Student: The target is the acetolactate synthase small subunit from Bacillota.

Target sequence: MEQRHVLSVLVKNSSGVLSRVSGLFSRRGYNIDSLTVGRTEDEKISRMTIAIVGDNDTLEQVKKQLDKLEDVIKVIDLKNGNSVYRELVLIKVKADAEKRAAINEIVTIFRSKIIDVSVDTLTIELTGDESKISALIKLMEEYGVQELVRTGVTALERGDKTIRSH

Starting binder: ESIAERLIRKAEIFAKVLKDNPGINLSIKVIDDNTLEVTISSPNKTVSRKFDFGEDDDDDMEDKFEKFVFEMLEEVLQ

The two are predicted to dock like this:
């Protein structure tokens, strides 16, 4: 059964590491929903969050192949239910004078922010999990989504465990 | 104010905001001391689910309830 898996990968912060990791996925045709990368508390180490779509066999293949790369320090599966998932989205919506108040009320109940106001548009910033983001996007489609950018998911395991304690 | 009263008030705010724009109905029914039933409907679909509460930290429970509502909204809007 195909489903979404979120992997967290510690890598050395060295030249070409992103290219090598992404090349692995490209050459093997794995279905990537998103890939994010940023430095950790150790500036020599970066953390990638990779969302893939596939069955459990695909997930295990990806984990094994990532583990073989020289720059990869650790790979863990961040399972739903034991992890926090977050993504930042910016949404530009059509908003004439009649619709601004209604859009603002929705923005408020989603605990999101209007970060730009123009003559005919509002730009909304939302941080949340997949369900929260999907619901807001679908509600905004009735007004007209002019453009949308998203970072891709980032994630951490809940509790006091860390990736290094695996 | 009890945790049930806070959850009901939050659901009523959601219901008010969603009813006129974009015309989604949300209603809530008290089932028992620890259970609320939320129903959300659009013109094409109705989803009804029970939410259990009452044993955890108050702040955590409101966040769990919001997540529960957002999941229902996502389903109704598919």
């Amino acid at each position: 059964m195909e489903q979404r898996h979120v992997l967290s990968v510690l890598v050395k912060n060295s030249s070409g590491v992103l290219s090598r990791v992404s090349g692995l996925f490209s050459r093997r045709g794995y279905n990537i929903d998103s890939l994010t990368v940023g430095r950790t508390e150790d500036e020599k180490i970066s953390r990638m969050t990779i969302a893939i779509v596939g069955d459990n066999d695909t997930l295990e293949q990806v984990k094994k192949q990532l583990d073989k790369l020289e720059d990869v320090i650790k790979v863990i599966d961040l399972k739903n239910g034991n992890s926090v998932y977050r993504e930042l989205v910016l949404i530009k919506v059509k908003a004439d004078a009649e619709k601004r108040a209604a859009i603002n009320e929705i923005v408020t109940i989603f605990r999101s922010k209007i970060i730009d106001v123009s003559v005919d548009t509002l730009t909304i910033e939302l941080t949340g999990d997949e369900s929260k983001i999907s619901a807001l996007i679908k509600l905004m489609e009735e007004y007209g989504v002019q453009e949308l950018v998203r970072t891709g998911v980032t994630a951490l395991e809940r509790g006091d465990k860390t990736i290094r304690s695996h | 104010e009890s945790i049930a009263e806070r959850l009901i008030r939050k659901a009523e705010i959601f219901a008010k905001v969603l009813k006129d724009n974009p015309g989604i109905n949300l209603s809530i029914k008290v089932i028992d001391d620890n259970t609320l039933e939320v129903t959300i409907s659009s013109p094409n679909k109705t989803v009804s689910r029970k939410f259990d509460f009452g044993e955890d930290d108050d702040d955590d429970m409101e966040d769990k309830f919001e997540k529960f509502v957002f999941e229902m909204l996502e389903e109704v809007l598919q």

All the structures and binding effects we discuss are computed, and none has been measured.

Student: E71, in the binder's second helix, only grazes the target's S131. Does E71->L make this binder stickier to the target?

Tutor: No, it is predicted to be less sticky, and the model cannot place it on the target with confidence. So faint a contact hardly explains the loss, though leucine may be a poor fit for an exposed, polar spot. The starting binder remains the template, the best design so far and the one each replacement is made on.

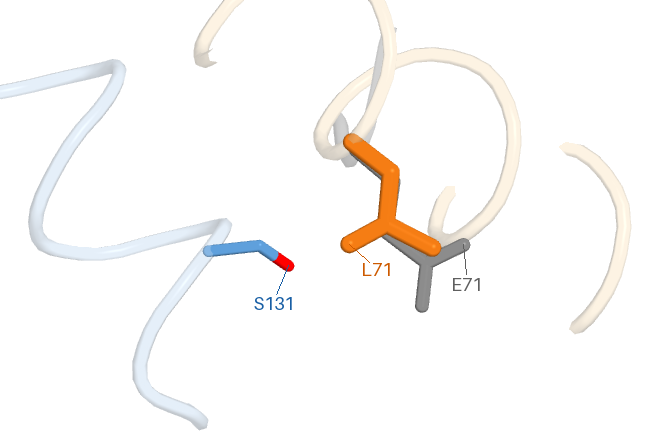
E71->L beside the target's S131, with the old side chain in gray, the new one in orange and target residues in blue. Throughout, dashed lines are the polar contacts of just the one model drawn; the description keeps to bonds found in a majority of the models.

Student: On the same helix, E74 lies against the target's S131 and S134 and hydrogen bonds to both. Does the E74->K variant still hold onto the target as well as before?

Tutor: No, it is predicted to hold on less well, and no reliable binding arrangement emerges. Glutamate accepts hydrogen bonds from serine hydroxyls, which lysine's side chain cannot do. The reversed charge may also be unwelcome near the target's K138.

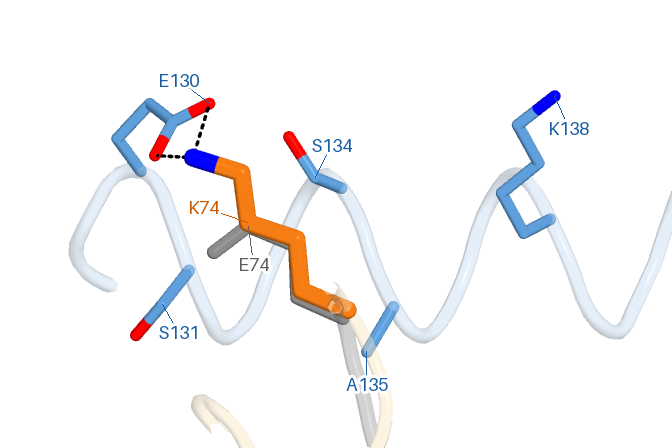
E74->K with the target's S131, S134 and K138.

Student: The binder's E66, also in the second helix, forms a salt bridge with R111 in a target loop. Does the E66->T variant bind more tightly than the template does?

Tutor: No, it is predicted to bind far less tightly, and its position on the target is uncertain. Threonine is short and uncharged, so it cannot keep the salt bridge, and its branched side chain is less comfortable in a helix. The charge pair is probably an important anchor.

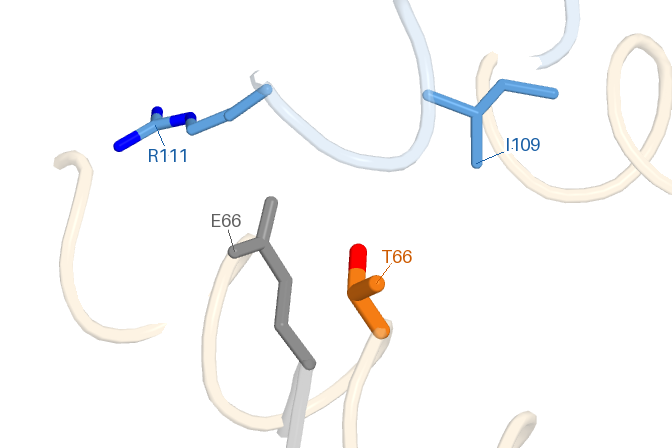
E66->T with the target's I109 and R111.

Student: Back to the binder's E74 and its hydrogen bonds to the target's S131 and S134. Does the E74->Q variant represent an improvement in binding?

Tutor: No, the prediction is a large regression, without a dependable placement. Glutamine is about the same size as glutamate and can still form hydrogen bonds, but it is neutral. Taken with the lysine result, this suggests that the negatively charged carboxylate itself matters here.

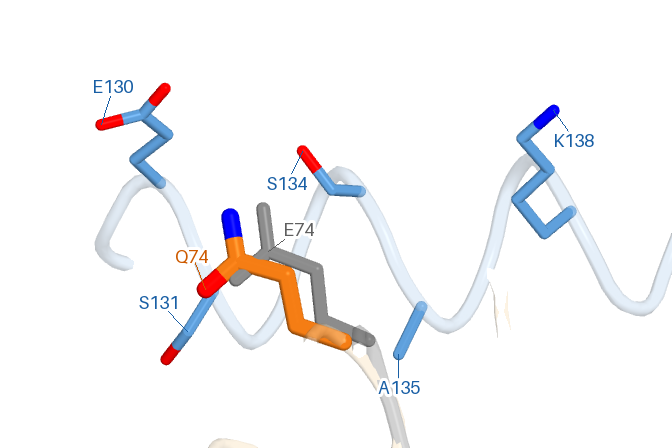
E74->Q with the target's S131, S134 and K138.

Student: In the binder's first helix, F14 rests against the target's I109. For the F14->V variant, which way does binding move, if at all?

Tutor: Downward: predicted binding deteriorates sharply, and the model finds no convincing way to dock it. Valine is hydrophobic too, but much smaller, and probably cannot cover I109 as the phenyl ring does.

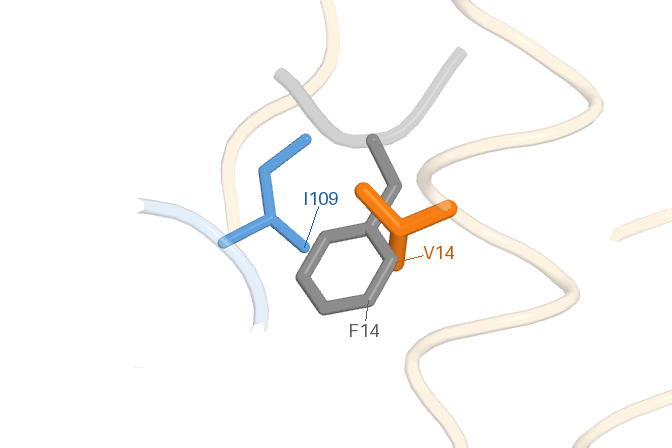
F14->V with the target's I109.

Student: L77, near the end of the binder's second helix, touches the target's K138 and L139. What would you expect from L77->M?

Tutor: Expect weaker binding, likely. The modelled complex is too uncertain to give new contacts. Leucine's compact, branched shape may fit against L139 and the hydrocarbon stem of K138 better than a long, flexible methionine does.

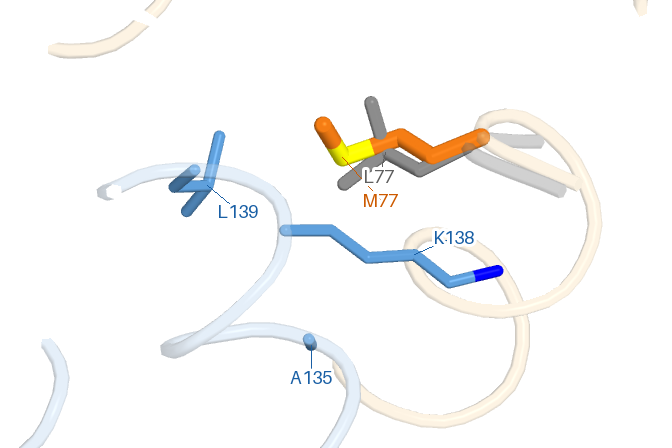
L77->M with the target's A135, K138 and L139.

Student: Return to the binder's F14, which sits on the target's I109. Does F14->Y make this binder stickier?

Tutor: No, less sticky according to the prediction, and it has no well-defined seat on the target. Tyrosine keeps the ring but adds a hydroxyl, which may crowd this hydrophobic contact or lack a partner there. Together with valine, it suggests a need for a side chain that is both large and nonpolar.

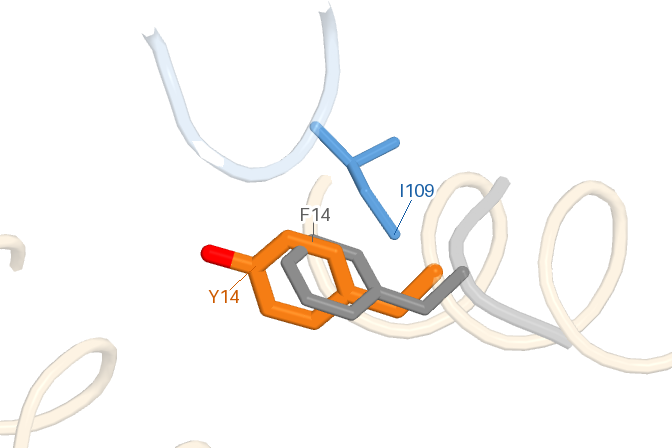
F14->Y with the target's I109.

Student: K67, in the binder's second helix, makes a salt bridge with D129 in a target loop. Does the K67->E variant still hold onto the target as well as before?

Tutor: Yes, and it is predicted to hold on even better, so it becomes the template. The salt bridge is gone, and E67 sits near the like charge of D129, so the contacts do not explain the gain. The target's R86 is in the neighborhood and might offer some compensation, but that is a guess.

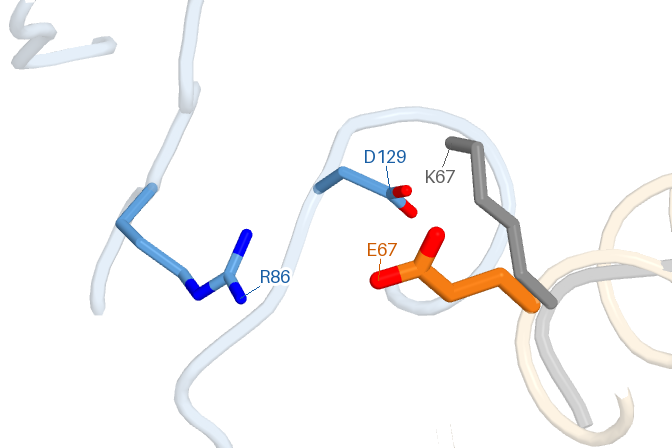
K67->E with the target's R86 and D129.

Student: In this template, N21 of the first helix touches the target's A102 and Y143, and hydrogen bonds to Y143, with a backbone hydrogen bond as well. Does the N21->L variant bind more tightly than the template does?

Tutor: No, far less tightly in the prediction. L21 lies against the target's L139, E142 and Y143, but the hydrogen bonds disappear. Nearby binder residues change partners too: L18 loses the target's I109, P22 trades L139 for E142, and D20 comes close to the like-charged E105. Asparagine's amide probably helps align this end of the helix, which hydrophobic contact alone cannot do.

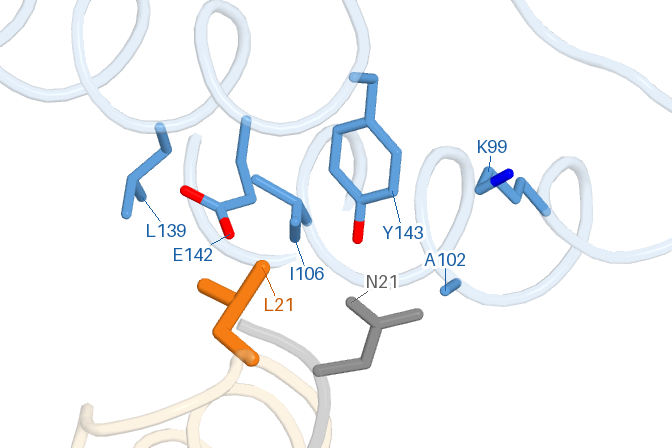
N21->L with the target's A102, L139, E142 and Y143.

Student: With E67 in place, the binder's F14 still contacts the target's I109. Does F14->Y represent an improvement on this template?

Tutor: No, it is a large predicted regression, and again the binder cannot be positioned reliably. The same replacement loses on both templates, which strengthens the inference that the hydroxyl does not suit this site.

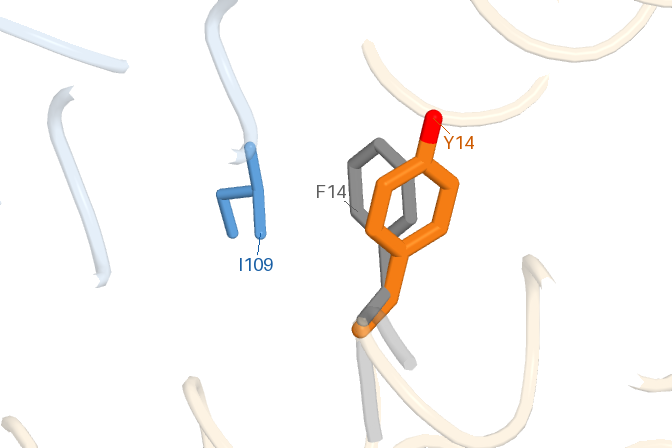
F14->Y on the template carrying E67, with the target's I109.

Student: F70, in the binder's second helix, nestles against the target's F110 and K132. For the F70->Y variant, what is the direction of any change in binding?

Tutor: Upward: predicted binding improves, and Y70 joins E67 in the template. The ring keeps its contacts with F110 and K132 and adds a hydrogen bond to the backbone of the target's I109. The binder's L73 also comes to touch F110. Here the hydroxyl appears to have a partner within reach, which may be why the same replacement fares so differently at positions 14 and 70.

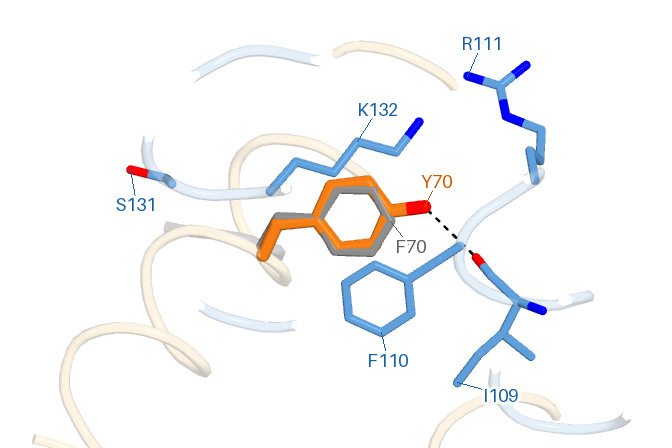
F70->Y with the target's I109, F110 and K132.

Student: P22, at the end of the binder's first helix, now touches the target's E142. What would you expect from P22->F?

Tutor: Expect stronger binding, probably, and F22 is carried into the template. Its ring reaches the target's I106, L139 and Y143 as well as E142, likely covering a largely hydrophobic patch that proline is too small to fill.

There are shifts elsewhere. The binder's N21 gains a hydrogen bond to the target's E105, while the binder's E71 approaches the like-charged D129. The binder's L18 and L73 lose their contacts with I109 and F110, respectively. The new packing seems to outweigh those costs.

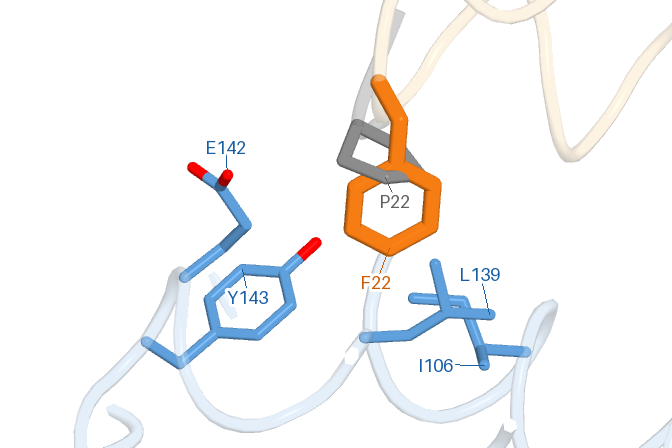
P22->F with the target's I106, L139, E142 and Y143.

Student: G54 is in a binder loop and has no lasting contact with the target. Does G54->K make this binder stickier?

Tutor: No, it is predicted to be about equally sticky, so the template keeps glycine. K54 does not engage the target either, and its added charge is probably too distant to matter.

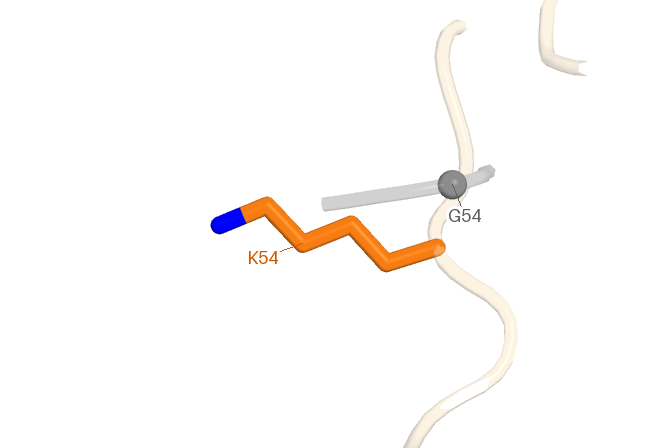
G54->K, with no target residue close enough to be drawn.

Student: V30, in the binder's first strand, also lies away from the target. Does the V30->E variant still hold on as well as before?

Tutor: No, it is predicted to hold on less well, and the template stays as it is. E30 remains clear of the target, and the binder's E67 even gains a salt bridge with the target's R86, so the interface contacts do not account for the loss. Valine suits strands and hydrophobic packing, so a charged replacement may unsettle the binder's own fold.

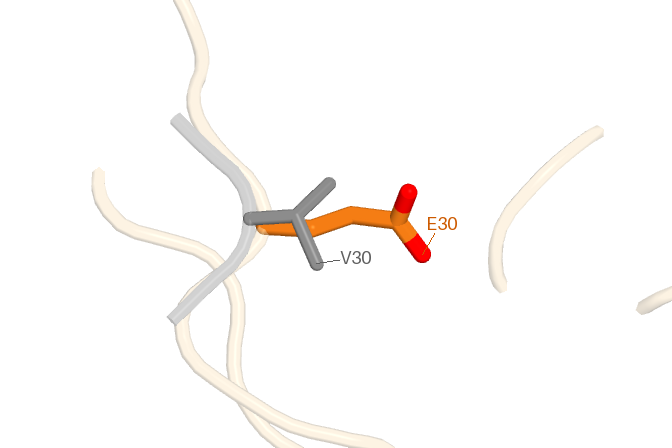
V30->E, with no target residue near enough to appear.

Student: Q78, at the binder's C-terminus, just brushes the target's K138. Does the Q78->N variant bind more tightly than the template does?

Tutor: No, about as tightly in the prediction, and Q78 stays. The shorter amide makes the same glancing contact with K138, so this position probably contributes little.

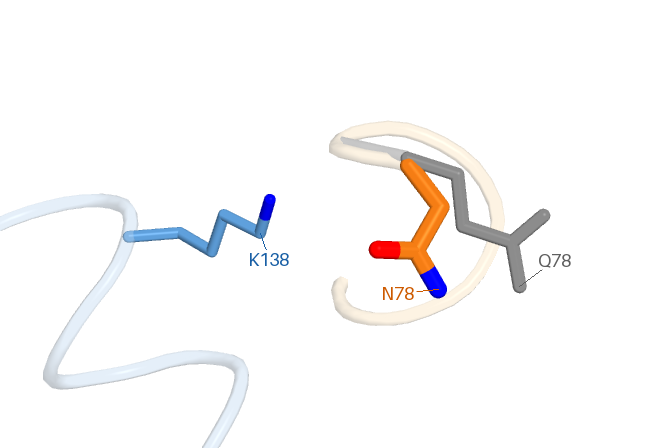
Q78->N with the target's K138.

Student: Which design is best overall?

Tutor: The one carrying P22->F + K67->E + F70->Y. It is predicted to bind far better than the starting binder, and its interface is modelled with confidence.

Final binder: ESIAERLIRKAEIFAKVLKDNFGINLSIKVIDDNTLEVTISSPNKTVSRKFDFGEDDDDDMEDKFEEFVYEMLEEVLQ

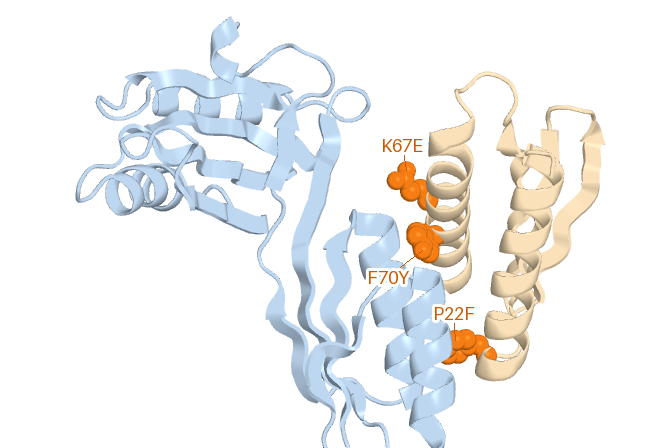
The whole final complex, with the target in pale blue, the binder in pale orange and the side chains that differ from the start as orange spheres.

Student: What does this target want from a binder?

Tutor: The predictions favor a hydrophobic center with polar anchors around it. On the binder's first helix, that means phenylalanine at 14 against the target's I109, and another at 22 over I106, L139 and Y143. The binder's V17 also contacts this patch, though no replacement tests it. Position 21 favors asparagine, which can hydrogen bond, over leucine.

On the second helix, the predictions favor tyrosine at 70, with its ring against the target's F110 and K132 and its hydroxyl at the I109 backbone, and leucine at 77 against K138 and L139. They favor glutamate at 74 beside the target's S131 and S134, and at 66, where it joins the binder's untested D63 in pairing with R111. Glutamate is also preferred to lysine at 67 and to leucine at 71, for reasons the contacts leave unclear.

They argue against removing the charge at 66 or 74, shrinking F14 or giving it a hydroxyl, putting methionine at 77, and placing an acid in the strand at 30. The replacements at 54 and 78, with little or no target contact, leave predicted binding about the same.